Recognition of Acetobacteraceae BolA by a nanobody

A methionine in a loop stood out in an otherwise largely helical site on the target, the DNA-binding transcriptional regulator BolA from Acetobacteraceae. The binder was a nanobody. All structures and binding outcomes described here were computed, not measured.

Target sequence: MGKSQMRLNRMKKIVETALAPQEMAIEDESHRHAHHSAVKHAEIGGGETHYRMVIVSQKFMGMNRVQRSRLVHELLREEFTTGLHALALTLKTPEEYESLPKIRP

Starting nanobody: QVQLQESGGGLVQPGGSLRLSCAASGDISSVIVTGWYRQSPGKQRELVATIFPSGMTNHVYSVKGRFTISRENAKNAWYLQMNSLKPEDTGVYYCHALFSSATESWGQGTQVTVSS

Co-folded model of the target and the binder:
Amino acid sequence: MGKSQMRLNRMKKIVETALAPQEMAIEDESHRHAHHSAVKHAEIGGGETHYRMVIVSQKFMGMNRVQRSRLVHELLREEFTTGLHALALTLKTPEEYESLPKIRP
Amino acid sequence: QVQLQESGGGLVQPGGSLRLSCAASGDISSVIVTGWYRQSPGKQRELVATIFPSGMTNHVYSVKGRFTISRENAKNAWYLQMNSLKPEDTGVYYCHALFSSATESWGQGTQVTVSS
């Protein structure tokens, strides 16, 4: 039975259920940060400590950047009690994600 | 563990109002998202409205301005106030909770019928 993806699977389920994202990408970046602190690696069993997430959801409409980040951290708060250390977040509405600086009215 | 029970459904004329209630029993301390879904015959269950932990709400476009979700933490309950009801709002309405463990609870459903 595979145990190495449990946090990723929980986080995917929570985000999918709560935010119904049009697009979502989650990448485990733990090994990049483990290199900088190799002496302290595996304090909790290794891996699954640092993630990059891109979440595109209509449910972010009406929220500023701080509110969006706060919401995602609230949804995933239990993970921070069990070994999640950091999230690098990109949180957009579908309209914002499709908009580029060069597209002007 | 946590059990959810809906009430307040029924038969109503177009333009009328209903208020649905969801009562939760058990320990709701780990509930992070609550909401309402609905299902018309032969169709998939669809989201209607959500309350996030901050108290912010989200409503799908088809009900925005007509339905209002709310939560009363002291009573372990959340509600859906449905105004200006239309025949297309007919369906079984389910209350829903998402837990920090990524598990979910659902109510048994309550029928709402808007007859023209």
């Amino acid at each position: 039975m595979g145990k190495s993806q449990m946090r990723l699977n929980r986080m995917k389920k929570i985000v999918e259920t709560a935010l119904a994202p049009q697009e979502m990408a989650i990448e485990d970046e733990s090994h990049r940060h483990a290199h900088h602190s190799a002496v302290k690696h595996a304090e909790i069993g290794g891996g699954e400590t640092h993630y990059r997430m891109v979440i595109v959801s209509q449910k972010f409409m009406g929220m500023n950047r701080v509110q969006r980040s706060r919401l995602v951290h609230e949804l995933l708060r239990e993970e921070f009690t069990t070994g999640l250390h950091a999230l690098a977040l990109t949180l957009k509405t579908p309209e914002e994600y499709e908009s580029l600086p060069k597209i002007r009215p | 563990q946590v059990q959810l029970q809906e009430s307040g459904g029924g038969l109503v004329q177009p333009g009328g109002s209903l208020r649905l209630s969801c009562a939760a029993s058990g320990d709701i301390s780990s509930v992070i998202v609550t909401g309402w879904y609905r299902q018309s015959p032969g169709k998939q269950r669809e989201l209607v409205a959500t309350i996030f932990p901050s108290g912010m709400t989200n409503h799908v476009y088809s009900v925005k301005g007509r339905f209002t979700i709310s939560r009363e933490n002291a009573k372990n309950a959340w509600y859906l106030q449905m105004n200006s009801l239309k025949p297309e709002d007919t369906g079984v309405y389910y209350c829903h909770a998402l837990f920090s463990s990524a598990t979910e609870s659902w109510g048994q459903g309550t029928q709402v019928t808007v007859s023209s």

Numbering ran sequentially along each chain, without an antibody scheme. The methionine, target M63, lay under the binder's CDR2, which also touched target L19, K59, L71, E74 and L75. CDR3 met target R10, K13, I14, T17 and E78, while CDR1 reached target L75. The starting design served as the initial running best.

Trial 1. The binder was altered by S101R, and its predicted grip on the target loosened greatly. Binder S101, in CDR3, had only grazed target R10 and E78, and the variant had no reliable pose. Arginine might have paired with the glutamate, but its bulk, or repulsion from target R10, may have counted for more.

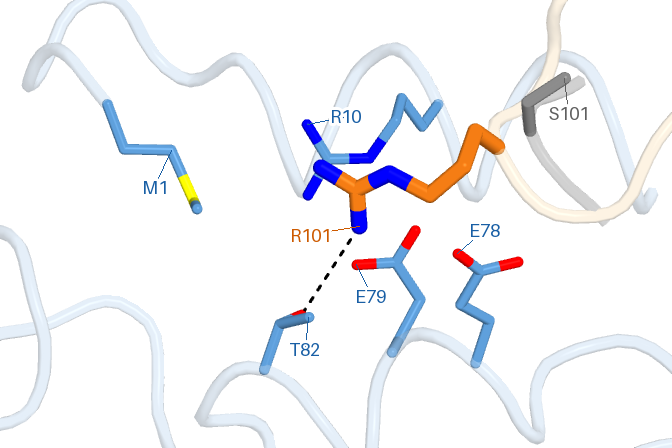
S101R is shown near target R10, E78 and E79, with the old side chain gray, the new one orange and target residues blue. In every panel, a dashed line is a polar contact in that particular model; a bond that most other predictions lack is treated as absent in the text.

Trial 2. M56I+A102G was expected to lower affinity sharply. Binder M56, in CDR2, had rested on target M63, and binder A102, in CDR3, on target R10, K13 and I14. No dependable complex emerged. Isoleucine branches near the backbone and glycine removes a packing methyl group, so either could have spoiled the fit.

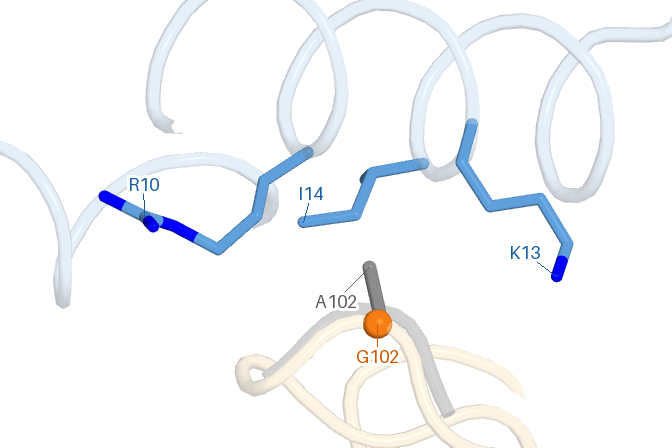
A102G, laid onto the earlier pose, is shown with target R10, K13 and I14.

Trial 3. Under H96Y+L98A, predicted affinity moved far downward. In CDR3, binder H96 had brushed target T17, while binder L98 had packed against target I14 and T17. The variant could not be placed with confidence. Shortening the leucine plausibly uncovered a nonpolar patch, though the larger tyrosine may have contributed.

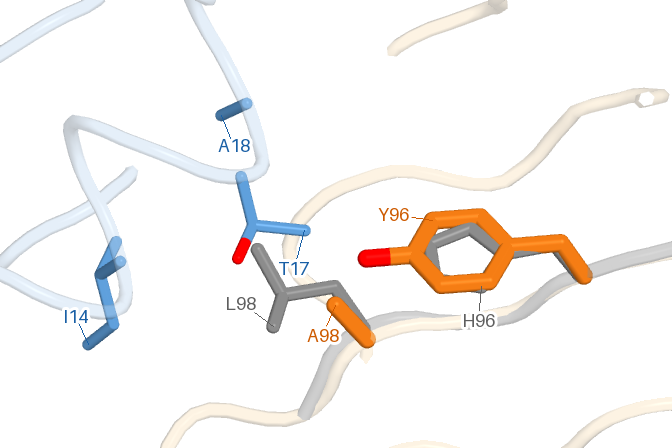
H96Y+L98A, laid onto the earlier pose, is shown with target I14, T17 and A18.

Trial 4. Relative to the running best, E104P seemed to disfavor complex formation strongly in the model. Binder E104, in CDR3, had formed a salt bridge with target K13 and leaned on target T17. With proline, the pose was uncertain. The loss could have reflected the missing negative charge, a constrained backbone, or both.

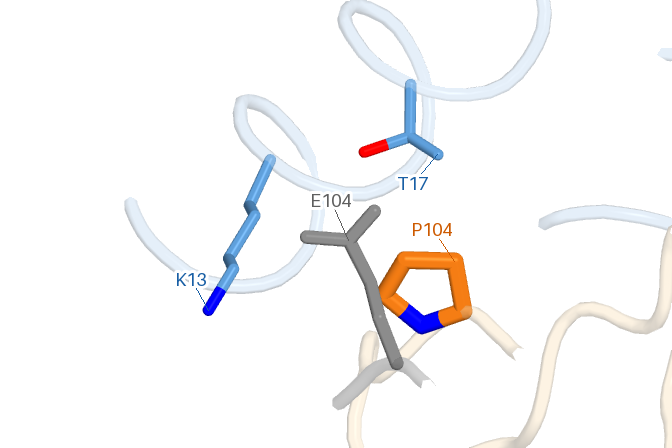
E104P is shown with target K13 and T17.

Trial 5. The prediction for L98A+A102V suggested poorer binding. Both binder residues had lain against target I14, and the variant had no trustworthy pose. Added bulk at binder position 102 apparently did not make up for bulk removed at 98. The decline was milder than with H96Y+L98A, but the valine's own effect was unresolved.

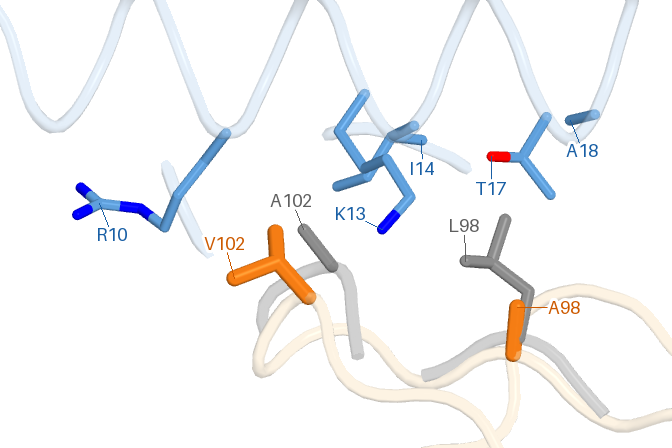
L98A+A102V, laid onto the earlier pose, is shown with target R10, K13, I14, T17 and A18.

Trial 6. The binder was altered by N58Q+L98M, which loosened its modelled grip considerably. Binder N58, in CDR2, had lain against target K59, and binder L98 against target I14 and T17. No convincing pose remained. Both replacements kept the original chemistry in a longer, more flexible form, which hinted that shape mattered at one or both positions.

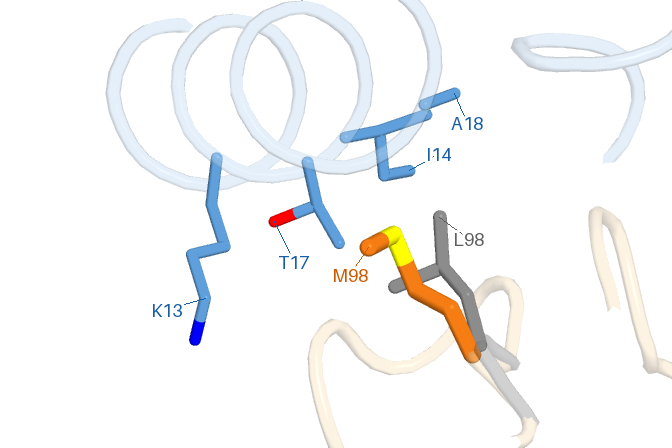
L98M, laid onto the earlier pose, is shown with target K13, I14, T17 and A18.

Trial 7. L98S was expected to reduce affinity severely. This mutation isolated binder position 98, and it alone left the pose in doubt. A small, polar serine probably could not cover target I14 and T17 as leucine had, a reading consistent with the losses in the alanine variants.

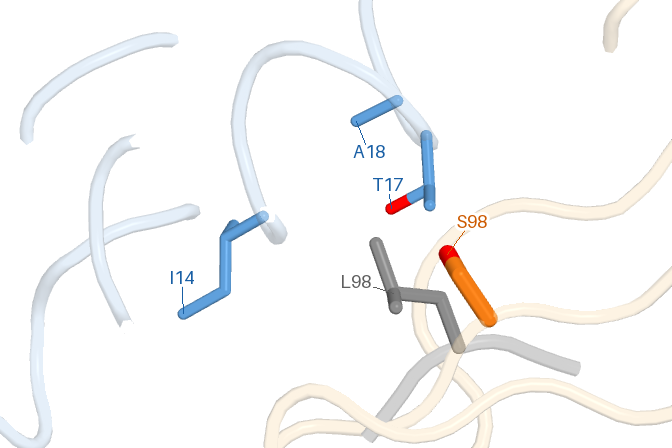
L98S is shown with target I14, T17 and A18.

Trial 8. Under M56S, computed affinity fell steeply. Binder M56 had made a nonpolar contact with target M63, whereas the serine variant found no credible placement. The target's methionine seemed to need a hydrophobic partner with enough reach. The starting design remained the running best.

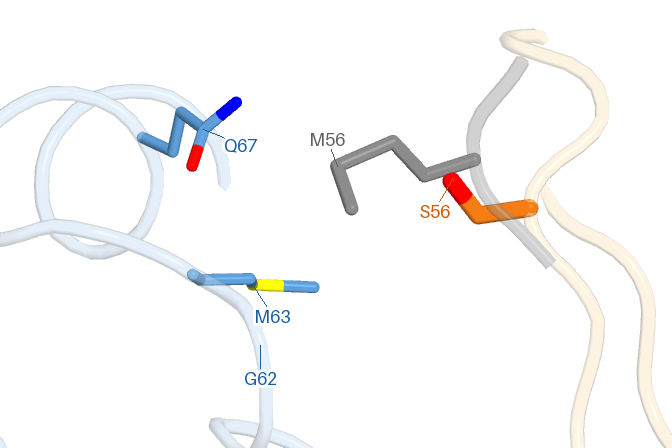
M56S is shown with target G62, M63 and Q67.

Trial 9. Relative to the running best, S29W+M56F was predicted to favor complex formation strongly. In CDR1, binder S29 had scarcely met target R77, whereas W29 made a backbone hydrogen bond to it. Binder F56 kept the contact with target M63 and extended it to target Q67. Aromatic rings pack well against methionine, which offered one explanation, although neither mutation was tried alone. Both were carried forward in the new running best.

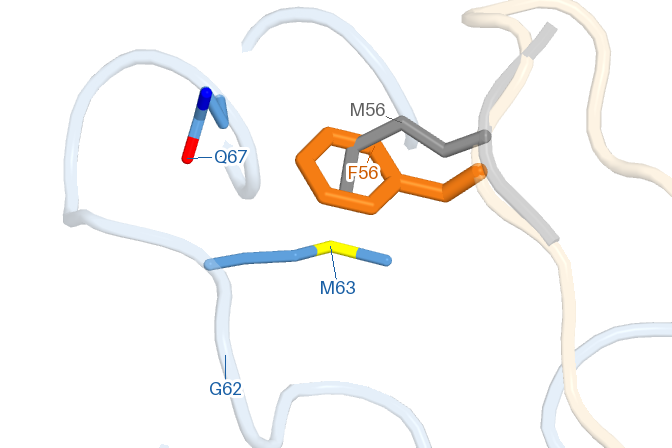
M56F is shown with target G62, M63 and Q67.

Trial 10. Modelling I32L suggested weaker binding. At this CDR1 position, both isoleucine and leucine packed on target L75. Elsewhere, binder P53 lost touch with target L75, while binder T50 regained a hydrogen bond to target K59 seen in the starting design, and binder E104 gained packing on target K13. These mixed changes did not clearly explain the decline, though the altered branching may have mattered.

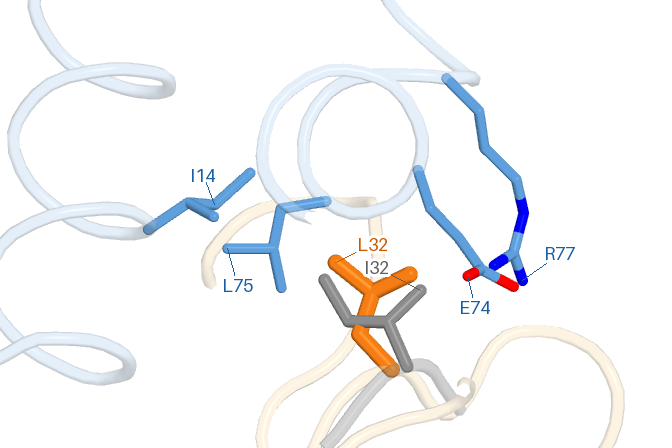
I32L is shown with target I14, E74, L75 and R77.

Trial 11. The binder was altered by V31D+P53M, and its predicted hold became much weaker. Binder V31, in CDR1, had grazed target R77, but aspartate made no lasting contact despite its complementary charge. Binder P53, in CDR2, had nestled against target L71, E74 and L75, whereas methionine only skimmed E74. Binder W29 lost its hydrogen bond, and binder F52 left target K59 and M63, although binder E104 gained packing on target K13. Losing the rigid proline may have unsettled CDR2, but the aspartate could have shared responsibility.

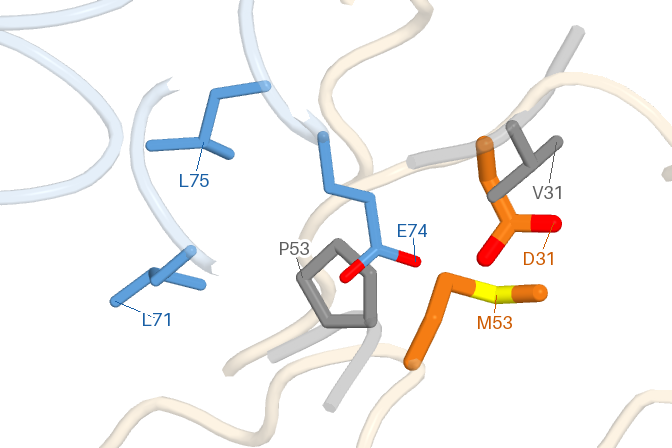
V31D+P53M is shown with target L71, E74 and L75.

Trial 12. S54L+S100E was expected to lower affinity greatly. Binder S54, in CDR2, had lightly touched target L71, and binder S100, in CDR3, had packed against and hydrogen-bonded to target E78. The variant's pose was unreliable. Repulsion between the glutamates was a plausible cause, as was crowding by the leucine.

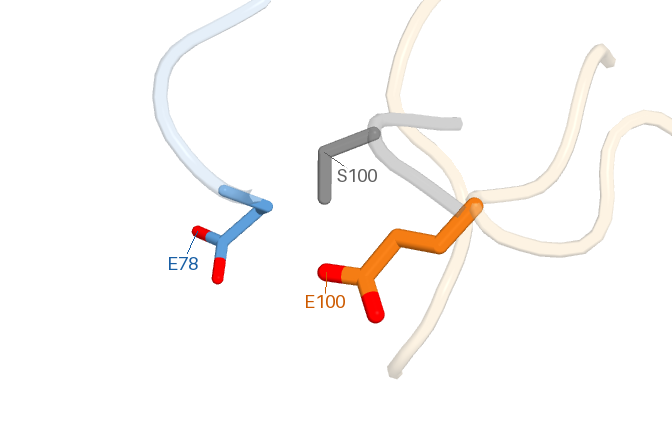
S100E is shown with target E78.

Trial 13. Under S100G, predicted affinity hardly moved. Glycine gave up the serine's hydrogen bond and packing with target E78, and only brushed target I14, E78 and E79. The bond therefore appeared dispensable, perhaps because water could satisfy the glutamate equally well. The running best kept its serine.

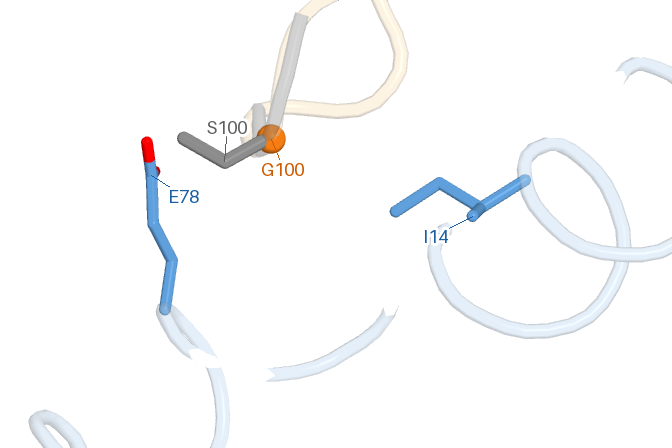
S100G is shown with target I14 and E78.

Trial 14. Relative to the running best, A102D was predicted to disfavor complex formation heavily. Binder A102 had fitted against target R10, K13 and I14, and aspartate left no well-defined pose. Despite the positive charges nearby, the spot probably offered a snug nonpolar surface, formed by the isoleucine and the hydrocarbon stems of arginine and lysine, where a carboxylate was costly to bury.

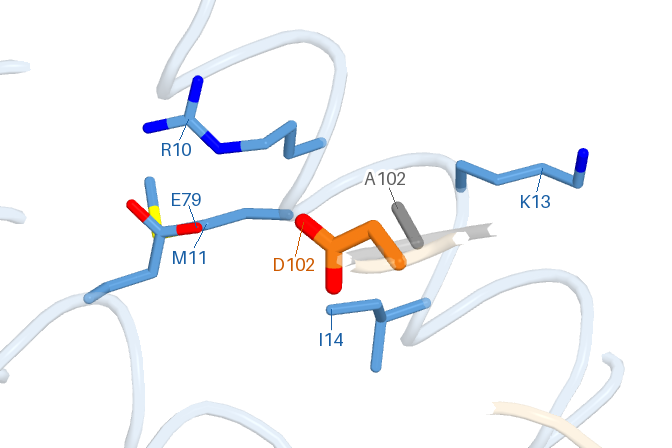
A102D, laid onto the earlier pose, is shown with target R10, K13, I14 and E79.

Trial 15. The calculation for F52L+P53K suggested poorer binding. Binder F52, in CDR2, had spanned target L19, K59, M63 and L71, whereas leucine packed on target L75 instead. Lysine gave up the proline's packing and merely grazed target E74. The pose shifted: binder V33 met target T17 and A18, and binder F56 traded target Q67 for L71, while binder W29 lost its hydrogen bond and binder I32 left target L75. The broad ring, the proline or both had presumably held CDR2 in register.

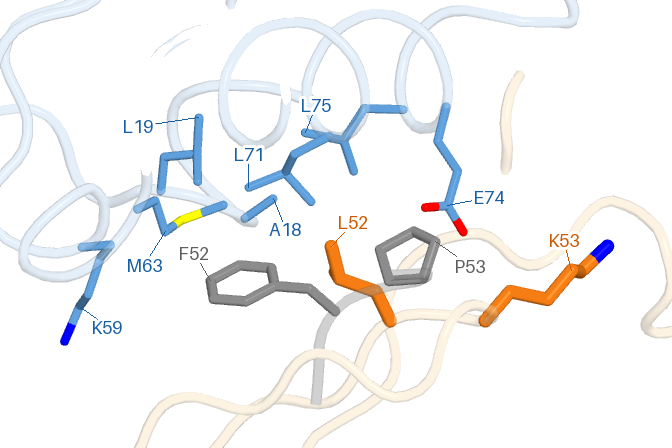
F52L+P53K is shown with target L19, K59, M63, L71, E74 and L75.

Trial 16. The binder was altered by N58Y, and its predicted grip tightened. Binder N58 had packed on target K59, while tyrosine covered target Q58 as well, probably because its ring offered a wider surface to these long side chains. Binder T50 recovered its hydrogen bond to target K59, and binder P53 parted from target L75. Since both changes had also accompanied I32L, the ring's packing was the likelier source of the gain. The mutation was kept.

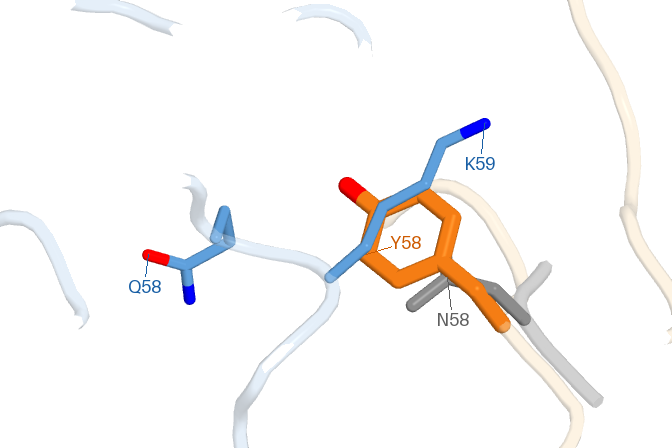
N58Y is shown with target Q58 and K59.

The best design overall carried S29W+M56F+N58Y. It had a confidently modelled interface and was predicted to bind far better than the starting nanobody.

Final nanobody: QVQLQESGGGLVQPGGSLRLSCAASGDIWSVIVTGWYRQSPGKQRELVATIFPSGFTYHVYSVKGRFTISRENAKNAWYLQMNSLKPEDTGVYYCHALFSSATESWGQGTQVTVSS

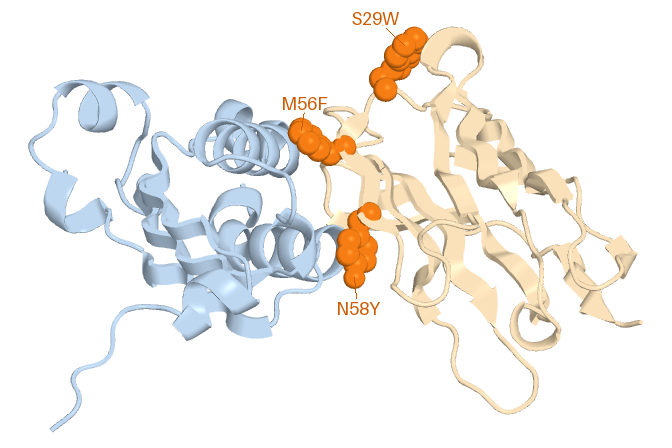
The whole final complex is shown with the target pale blue, the binder pale orange and side chains differing from the start as orange spheres.

Taken together, the predictions favored an aromatic CDR2: binder F52 over target A18, L19, K59, M63 and L71, binder F56 on target M63 and Q67, and binder Y58 along target Q58 and K59. Binder T50 supplied a hydrogen bond to target K59, and binder P53 sat against target E74. In CDR1, isoleucine was preferred to leucine at binder position 32, facing target L75. The role of binder W29 was uncertain, since its hydrogen bond was not among the main final contacts.

In CDR3, the predictions favored leucine at binder position 98 over target I14, T17 and A18, alanine at 102 against target R10, K13 and I14, and glutamate at 104 opposite target K13. Serine or glycine served at binder position 100. The clearest things to avoid in the binder were serine at 56 or 98, arginine at 101, aspartate at 102 and proline at 104. Replacing binder F52 or P53 was disfavored too, though only in paired mutations. In these models, the target favored well-fitted nonpolar and aromatic surfaces, and a nearby opposite charge was not reason enough to add a charged side chain.